Nanobody design against a 4Fe-4S dicluster protein

The target is a 4Fe-4S dicluster domain-containing protein from the Asgard group, or possibly one domain of it.

Target sequence: MDIKIKEEYCKGCEYCIEVCPQEIFQKSKRYNEKGYNVPELNNSKSCTGCKKCELICPEMAITISKEEENKKK

Starting nanobody: QVQLVESGGGLVQVGGSLRLSCVVSGSVEDLDLMGWYRQAPGKRREMVADIFRSGRTFYAGSVKGRFTISRDNAKKTSYLQMNNVKPEDTGVYYCRLVDYEEYWGQGTQVTVSS

The two are predicted to dock like this:
């Protein structure tokens, strides 16, 4: 699964952290240009594609998609 | 066939209190987020309070310290306790539920009078 976070949209509500059943999102030490703390991906976890984070984000900052086929080998 | 039914709205005097309830009926896999939004005439719908299944709560700054959201998972119900209400709290209050889909109630009118 390809997980994209548009950090410039994020306002630091942490809803994605709360809602993800796989705990993909965690609090980071980074802040966007507006001063909001943004989430980061936990690389030790695997996304199942449930899309709850897309649905819940009030700023529509998160996109879940399948990886592109041009990444085949 | 999921339905959200709000109750408890009505007329309340400035500085008074009101308690809203939202009951979820139908089959829902998860009750990840239960929340309350409001809309005043001519304004966009805004978040008031959210409560996750974990019990963690979030509030709009304009209501923090005055409103309290809670939930009873066994009854599939959320509550919004509104204390020390102000004229700017007037509007239609909508219950929201999120699981794999988003659900909204039909809304209940709250009118704050002086």
């Amino acid at each position: 699964m390809d997980i994209k976070i548009k950090e410039e949209y994020c306002k630091g509500c942490e809803y994605c952290i709360e809602v993800c059943p796989q705990e993909i999102f965690q609090k980071s030490k980074r802040y966007n240009e507006k001063g909001y703390n943004v989430p980061e991906l936990n690389n030790s976890k695997s996304c199942t594609g449930c899309k709850k984070c897309e649905l819940i984000c009030p700023e529509m900052a998160i996109t879940i998609s399948k990886e592109e086929e041009n990444k085949k080998k | 066939q999921v339905q959200l039914v709000e109750s408890g709205g009505g007329l309340v005097q400035v500085g008074g209190s009101l308690r809203l309830s939202c009951v979820v009926s139908g089959s829902v896999e998860d009750l990840d987020l239960m929340g309350w939004y409001r809309q005043a005439p001519g304004k966009r719908r805004e978040m008031v309070a959210d409560i996750f299944r974990s019990g963690r709560t979030f509030y709009a700054g304009s209501v923090k310290g005055r409103f309290t959201i809670s939930r009873d998972n066994a009854k599939k119900t959320s509550y919004l306790q509104m204390n020390n209400v102000k004229p700017e709290d007037t509007g239609v209050y909508y219950c929201r539920l999120v699981d794999y889909e988003e659900y909204w109630g039909q809304g209940t009118q709250v009118t704050v009078s002086s």

The site, numbered sequentially like the nanobody, includes the target's helical residues Tyr15, Glu18, Val19, Lys52, Leu55 and Ile56 and its loop residues Glu14 and Glu23. Every structure and every verdict on binding here is computed, not measured. Each design makes replacements in the nanobody and is compared with the incumbent, the best design so far.

What happens on changing phenylalanine 52 to leucine, when this CDR2 ring rests against the target's Tyr15 and Glu18? The design is predicted to bind worse, and its placement becomes uncertain. Leucine is hydrophobic but may not reproduce the ring's broad, flat contact.

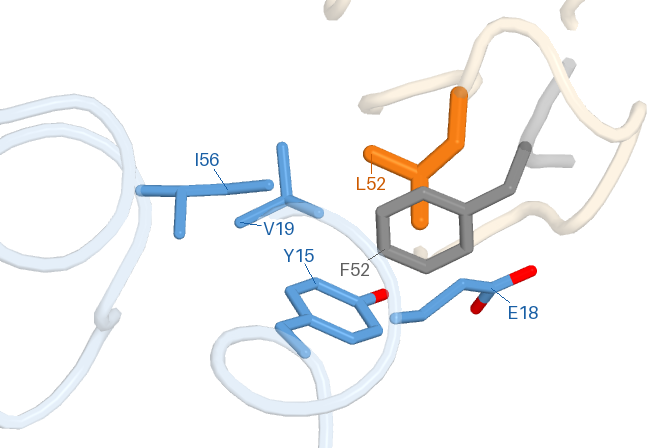
Phenylalanine 52 to leucine near target Tyr15, Glu18, Val19 and Ile56, with the old side chain gray, the new one orange and the target blue. These views use one predicted model apiece and draw its polar contacts as dashes; the description keeps to bonds found in a majority of the models.

What about phenylalanine 52 to proline together with aspartate 30 to leucine, where the CDR1 aspartate forms a salt bridge with target Lys52? The calculation strongly disfavors the pair and yields no reliable complex. Losing either the ring or the charge could be responsible.

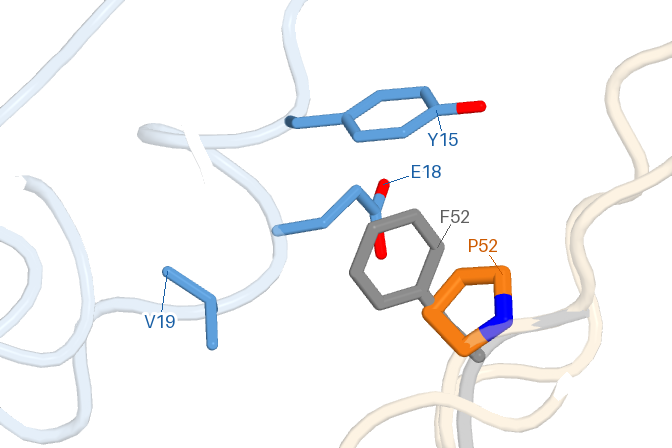
Phenylalanine 52 to proline, overlaid on the incumbent's pose near target Tyr15, Glu18 and Val19.

Can phenylalanine 52 to valine be combined with valine 98 to tyrosine and aspartate 99 to tyrosine? In CDR3, Val98 nestles against target Leu55 and Ile56, while Asp99 grazes target Lys52 and Leu55. Predicted binding is much worse, with no dependable pose. The lost ring and added bulk are both suspects.

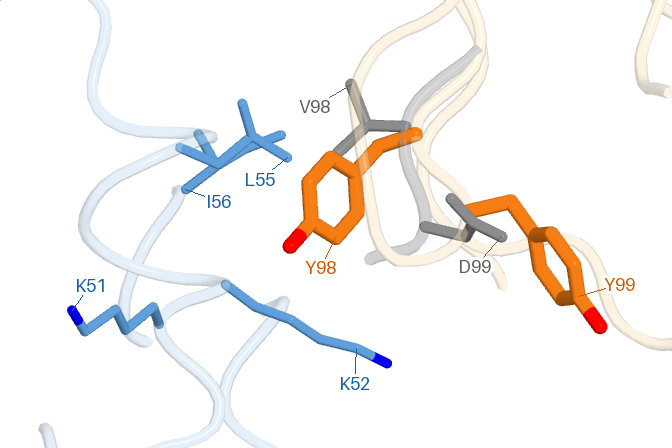
Valine 98 to tyrosine and aspartate 99 to tyrosine, overlaid near target Lys52, Leu55 and Ile56.

How do aspartate 32 to asparagine, leucine 33 to valine and phenylalanine 52 to tyrosine fare together? In CDR1, Asp32 touches target Val19 and pairs with target Lys52, and Leu33 meets target Ile56. The combination is computed to be very unfavorable. The pose is unresolved, and blame cannot be assigned from this design.

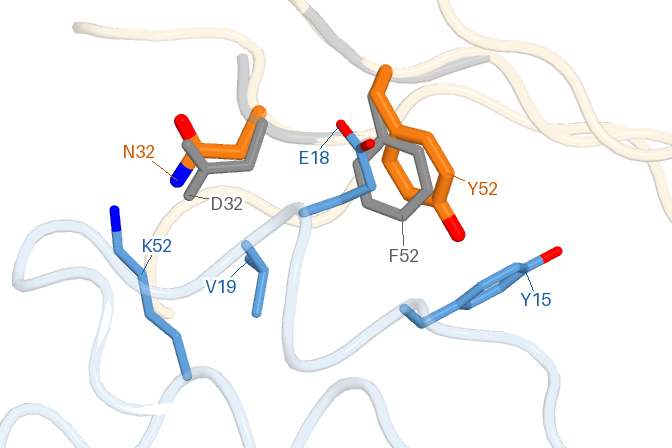
Phenylalanine 52 to tyrosine and aspartate 32 to asparagine, overlaid near target Tyr15, Glu18, Val19 and Lys52.

Does glutamate 101 to glutamine matter, at a CDR3 position that only brushes target Leu55? Predicted binding is essentially unchanged, and the incumbent stays. Glutamine makes the same faint contact, so the charge appears dispensable.

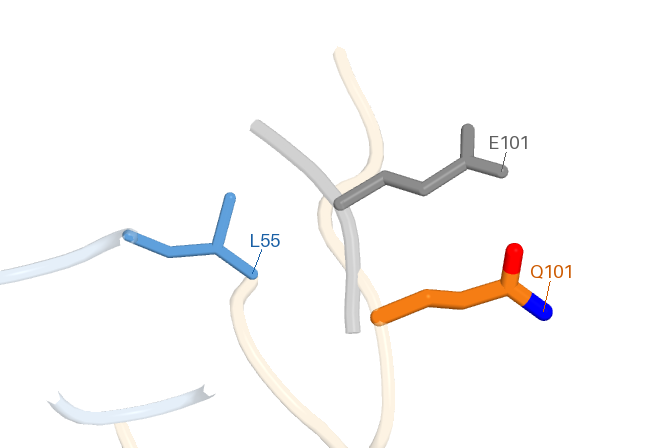
Glutamate 101 to glutamine near target Leu55.

Would aspartate 32 to isoleucine suit a position touching both Val19 and Lys52 of the target? The replacement is predicted to impair binding and leaves the pose in doubt. Isoleucine could complement the valine, but it cannot form a salt bridge with the lysine.

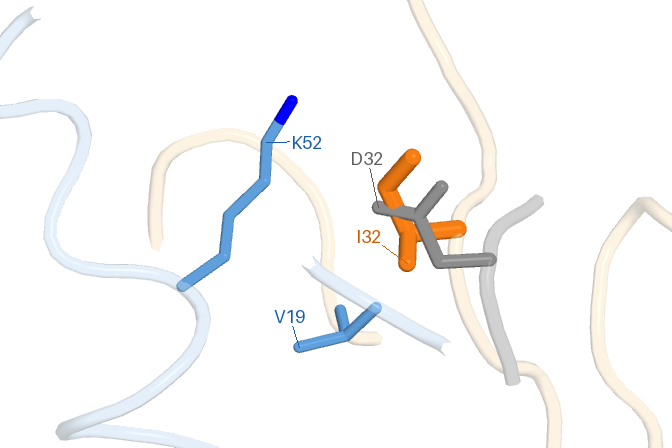
Aspartate 32 to isoleucine near target Val19 and Lys52.

Suppose one hydroxyl is added and another removed, through phenylalanine 52 to tyrosine and tyrosine 100 to phenylalanine, the latter a CDR3 ring lying against target Lys52: what follows? The design is predicted to bind far worse. No trustworthy pose emerges to show which ring is responsible.

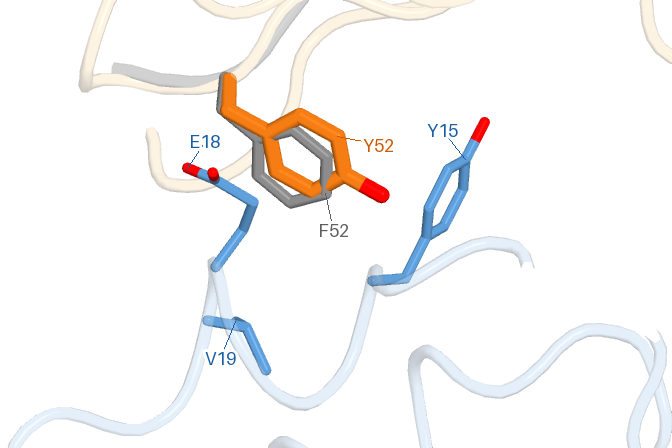
Phenylalanine 52 to tyrosine, overlaid near target Tyr15, Glu18 and Val19.

What of serine 54 to asparagine with aspartate 99 to glutamate? The CDR2 serine hydrogen-bonds to target Glu18, whereas the aspartate lies at the fringe of the interface. The calculation disfavors the pair, and the pose is uncertain. Asparagine may disturb the hydrogen bond, though its effect is not isolated.

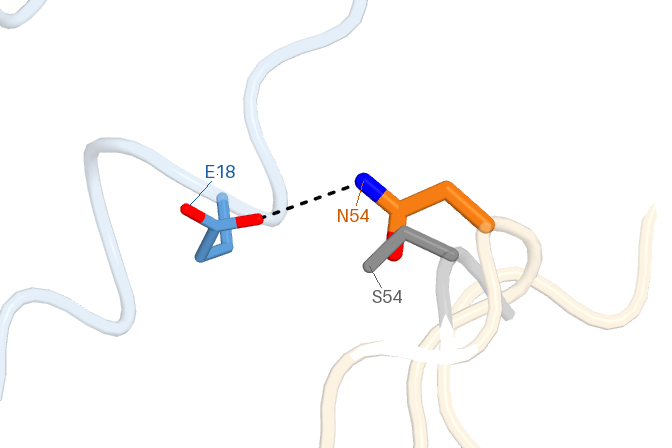
Serine 54 to asparagine near target Glu18.

How does CDR2 take aspartate 50 to leucine and phenylalanine 58 to histidine? Both original residues lie against target Tyr15, the aspartate hydrogen-bonding to it and the phenylalanine also reaching target Glu18. Binding is predicted to be worse, without a settled pose. Leucine cannot make that bond and histidine offers a smaller, more polar ring, so either may contribute.

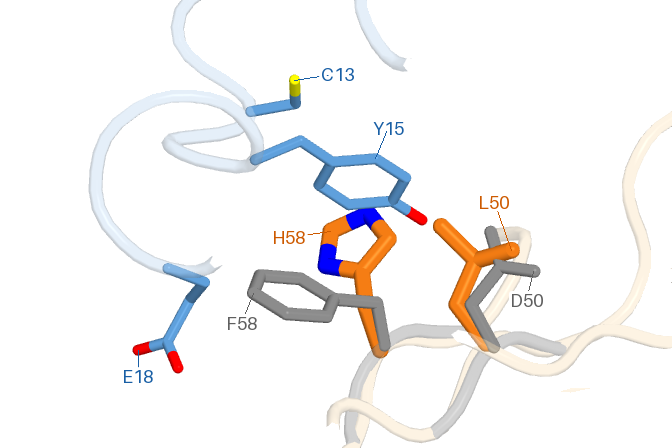
Phenylalanine 58 to histidine and aspartate 50 to leucine, overlaid near target Cys13, Tyr15 and Glu18.

Is aspartate 32 to leucine, which resembles aspartate in shape, a match for target Val19 and Lys52? It is computed to be unfavorable, and the docking is unreliable. With isoleucine also disfavored, the negative charge probably matters more than extra hydrophobic surface.

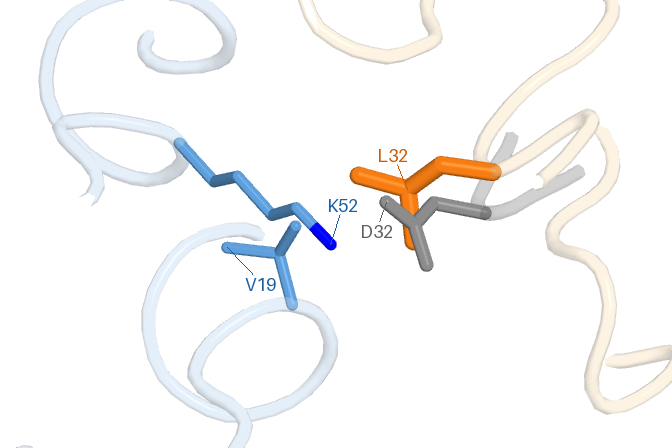
Aspartate 32 to leucine near target Val19 and Lys52.

What does phenylalanine 52 to tyrosine do alone, beside target Tyr15 and Glu18? It is predicted to impair binding severely, and no firm pose remains. The hydroxyl may lack room or a hydrogen-bond partner. This replacement could by itself account for both earlier designs containing it, so those say little about their other replacements.

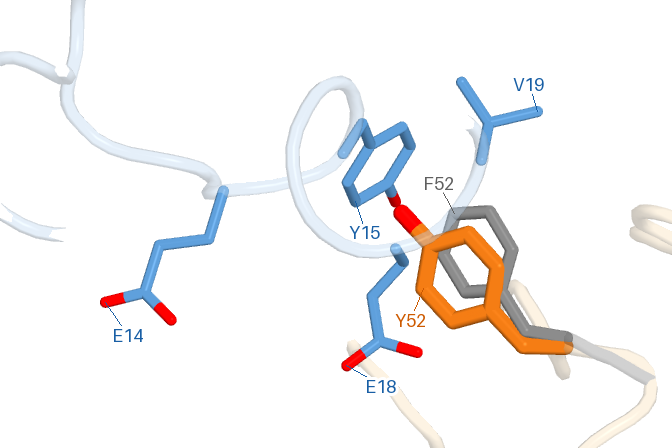
Phenylalanine 52 to tyrosine, overlaid near target Glu14, Tyr15, Glu18 and Val19.

What results from leucine 33 to alanine, threonine 57 to alanine and glutamate 101 to glutamine? The leucine touches target Ile56, the CDR2 threonine has no steady contact, and the glutamate skims target Leu55. The calculation favors this design, which becomes the incumbent with all three replacements. Ala33 scarcely reaches target Ile56, but the binder's Phe52 now rests against it; positions 57 and 101 gain no contacts. A smaller residue 33 may let the ring settle in, although no design tests that alone.

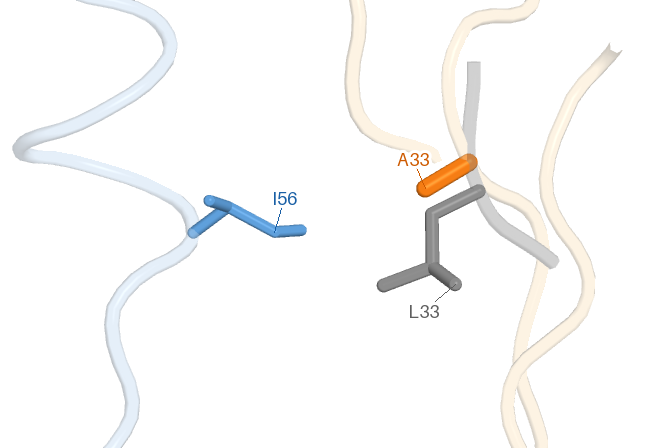
Leucine 33 to alanine near target Ile56.

Can glutamate 29 to tyrosine in CDR1 and glutamate 102 to valine in CDR3 matter, when neither glutamate steadily touches the target? Together they are predicted to improve binding greatly, and both carry forward. Val102 now lies against target Leu55, while Tyr29 has no lasting contact. The added hydrophobic contact is a plausible reason, but the tyrosine or the reduced negative charge may share the credit.

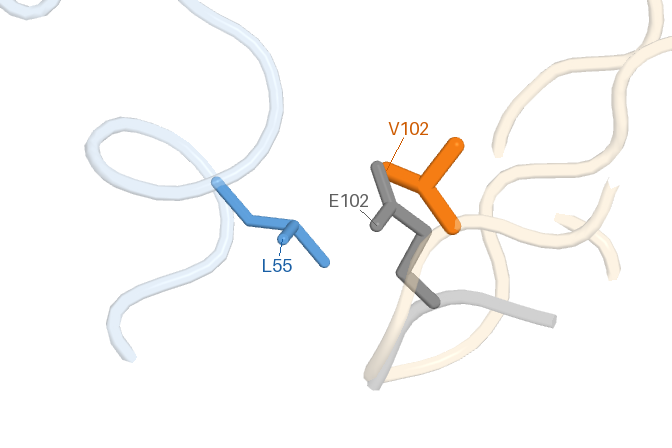
Glutamate 102 to valine near target Leu55.

How does the new incumbent respond to aspartate 30 to arginine and tyrosine 100 to phenylalanine, both at positions contacting target Lys52? The pair is strongly disfavored by the calculation, and the binder's placement is unclear. Arginine could turn attraction to the lysine into repulsion, while the missing hydroxyl's role remains unknown.

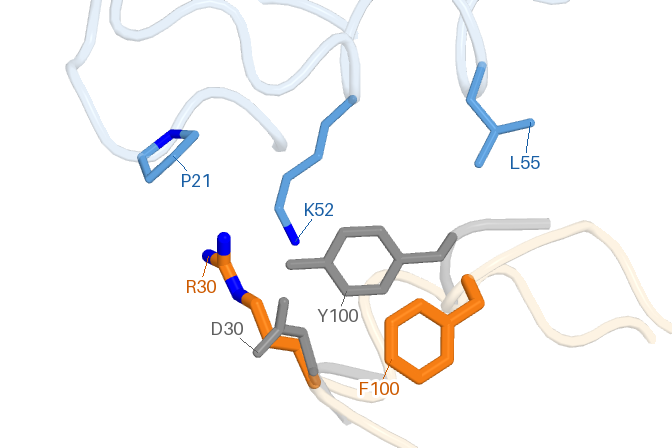
Tyrosine 100 to phenylalanine and aspartate 30 to arginine, overlaid near target Pro21, Lys52 and Leu55.

Would aspartate 50 to tyrosine offer target Tyr15 a better partner than the present hydrogen-bonding acid? The design is predicted to bind much worse. The new ring touches target Tyr15 and Ile56, but the hydrogen bond disappears and the binder's Asp32 loses contact with target Val19. Bulk here seems to displace neighbors as well as sacrifice a specific bond.

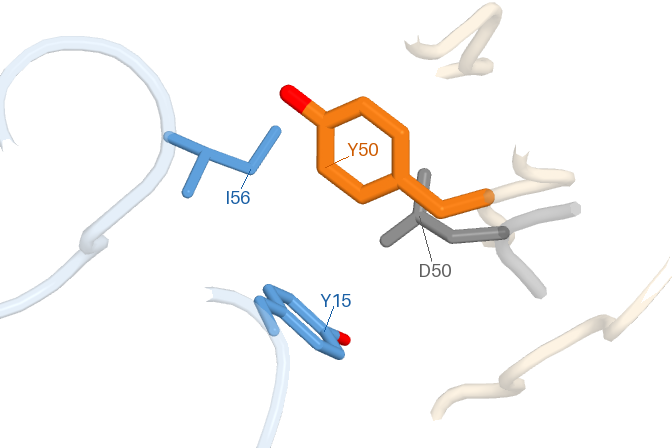
Aspartate 50 to tyrosine near target Tyr15 and Ile56.

How does phenylalanine 52 to leucine fare now that the ring touches target Tyr15, Glu18, Val19 and Ile56? It is computed to be highly unfavorable, with no credible pose. The drop exceeds the earlier one, perhaps because more of the interface now depends on this ring.

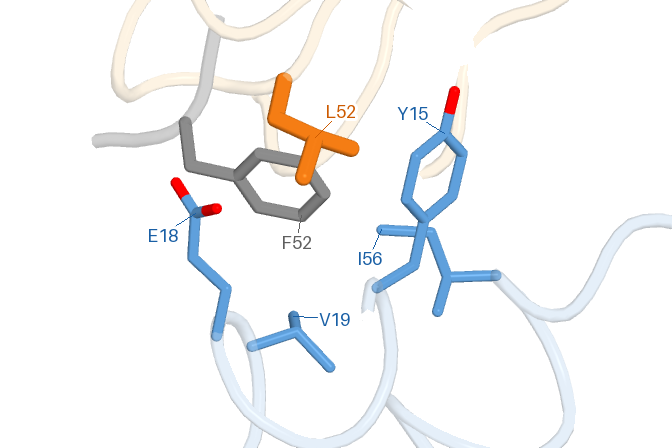
Phenylalanine 52 to leucine near target Tyr15, Glu18, Val19 and Ile56.

What if serine 54 to arginine puts a long, positive side chain where the serine hydrogen-bonds to target Glu18? This is predicted to improve binding, and the design becomes the incumbent. Arg54 trades that bond for a salt bridge with target Glu23. Its length and charge probably let it exploit an acid beyond serine's reach.

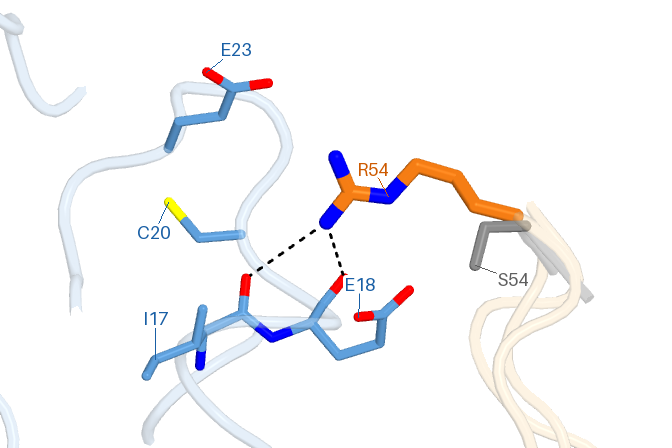
Serine 54 to arginine near target Ile17, Glu18, Cys20 and Glu23.

Can aspartate 30 to tyrosine substitute a ring for the salt bridge to target Lys52? The design is predicted to bind worse. Tyr30 does lie against the lysine, but the salt bridge is gone and the binder's Tyr100 loses its own contact there. Ring contact apparently cannot repay those losses.

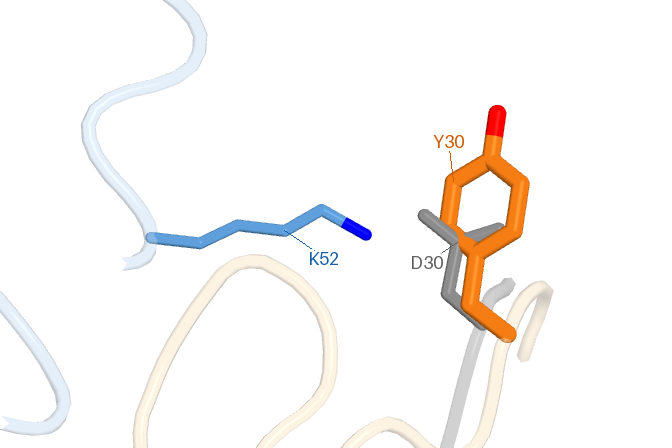
Aspartate 30 to tyrosine near target Lys52.

What comes of aspartate 32 to glycine with arginine 54 to lysine, altering the partner of target Val19 and Lys52 and the partner of target Glu23? The calculation strongly disfavors it. Lys54 keeps the salt bridge, and the binder's Arg53 gains contact with target Pro21. However, Gly32 only grazes target Val19, and neither it nor the binder's Tyr100 holds target Lys52. The missing aspartate is the likelier cause, consistent with the other replacements there, though it is not isolated.

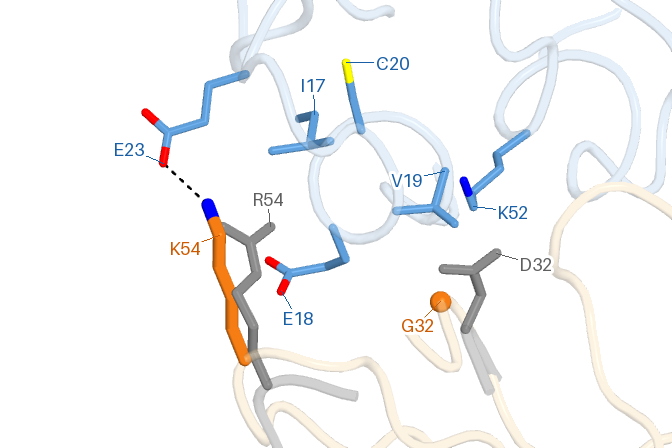
Arginine 54 to lysine and aspartate 32 to glycine near target Glu18, Val19, Glu23 and Lys52.

The best design overall carries glutamate 29 to tyrosine, leucine 33 to alanine, serine 54 to arginine, threonine 57 to alanine, glutamate 101 to glutamine and glutamate 102 to valine. It is predicted to bind far better than the starting nanobody, with a confidently modeled interface.

Final sequence: QVQLVESGGGLVQVGGSLRLSCVVSGSVYDLDAMGWYRQAPGKRREMVADIFRRGRAFYAGSVKGRFTISRDNAKKTSYLQMNNVKPEDTGVYYCRLVDYQVYWGQGTQVTVSS

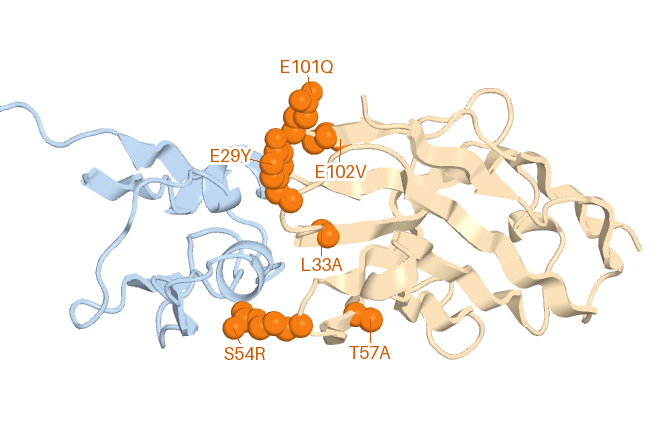
The final complex, with the target pale blue, the binder pale orange and side chains differing from the start as orange spheres.

For this target, the predictions favor a hydrophobic center flanked by matched charges. The binder's Phe52 covers target Tyr15, Glu18, Val19 and Ile56, while its Asp50 hydrogen-bonds to that tyrosine and its Phe58 rests alongside. Target Lys52 is best met by acids at binder positions 30 and 32, with the binder's Tyr100 against it. Target Glu23 pairs with the binder's Arg54, and target Glu14 and Glu18 with its Arg56, which was never varied. Compact hydrophobic residues at binder positions 98 and 102 cover target Leu55, and the favored design has a small residue at binder position 33.

The predictions argue against replacing the binder's Phe52, even with tyrosine, against putting a bulky ring at its position 50, and against giving up either acid that faces target Lys52.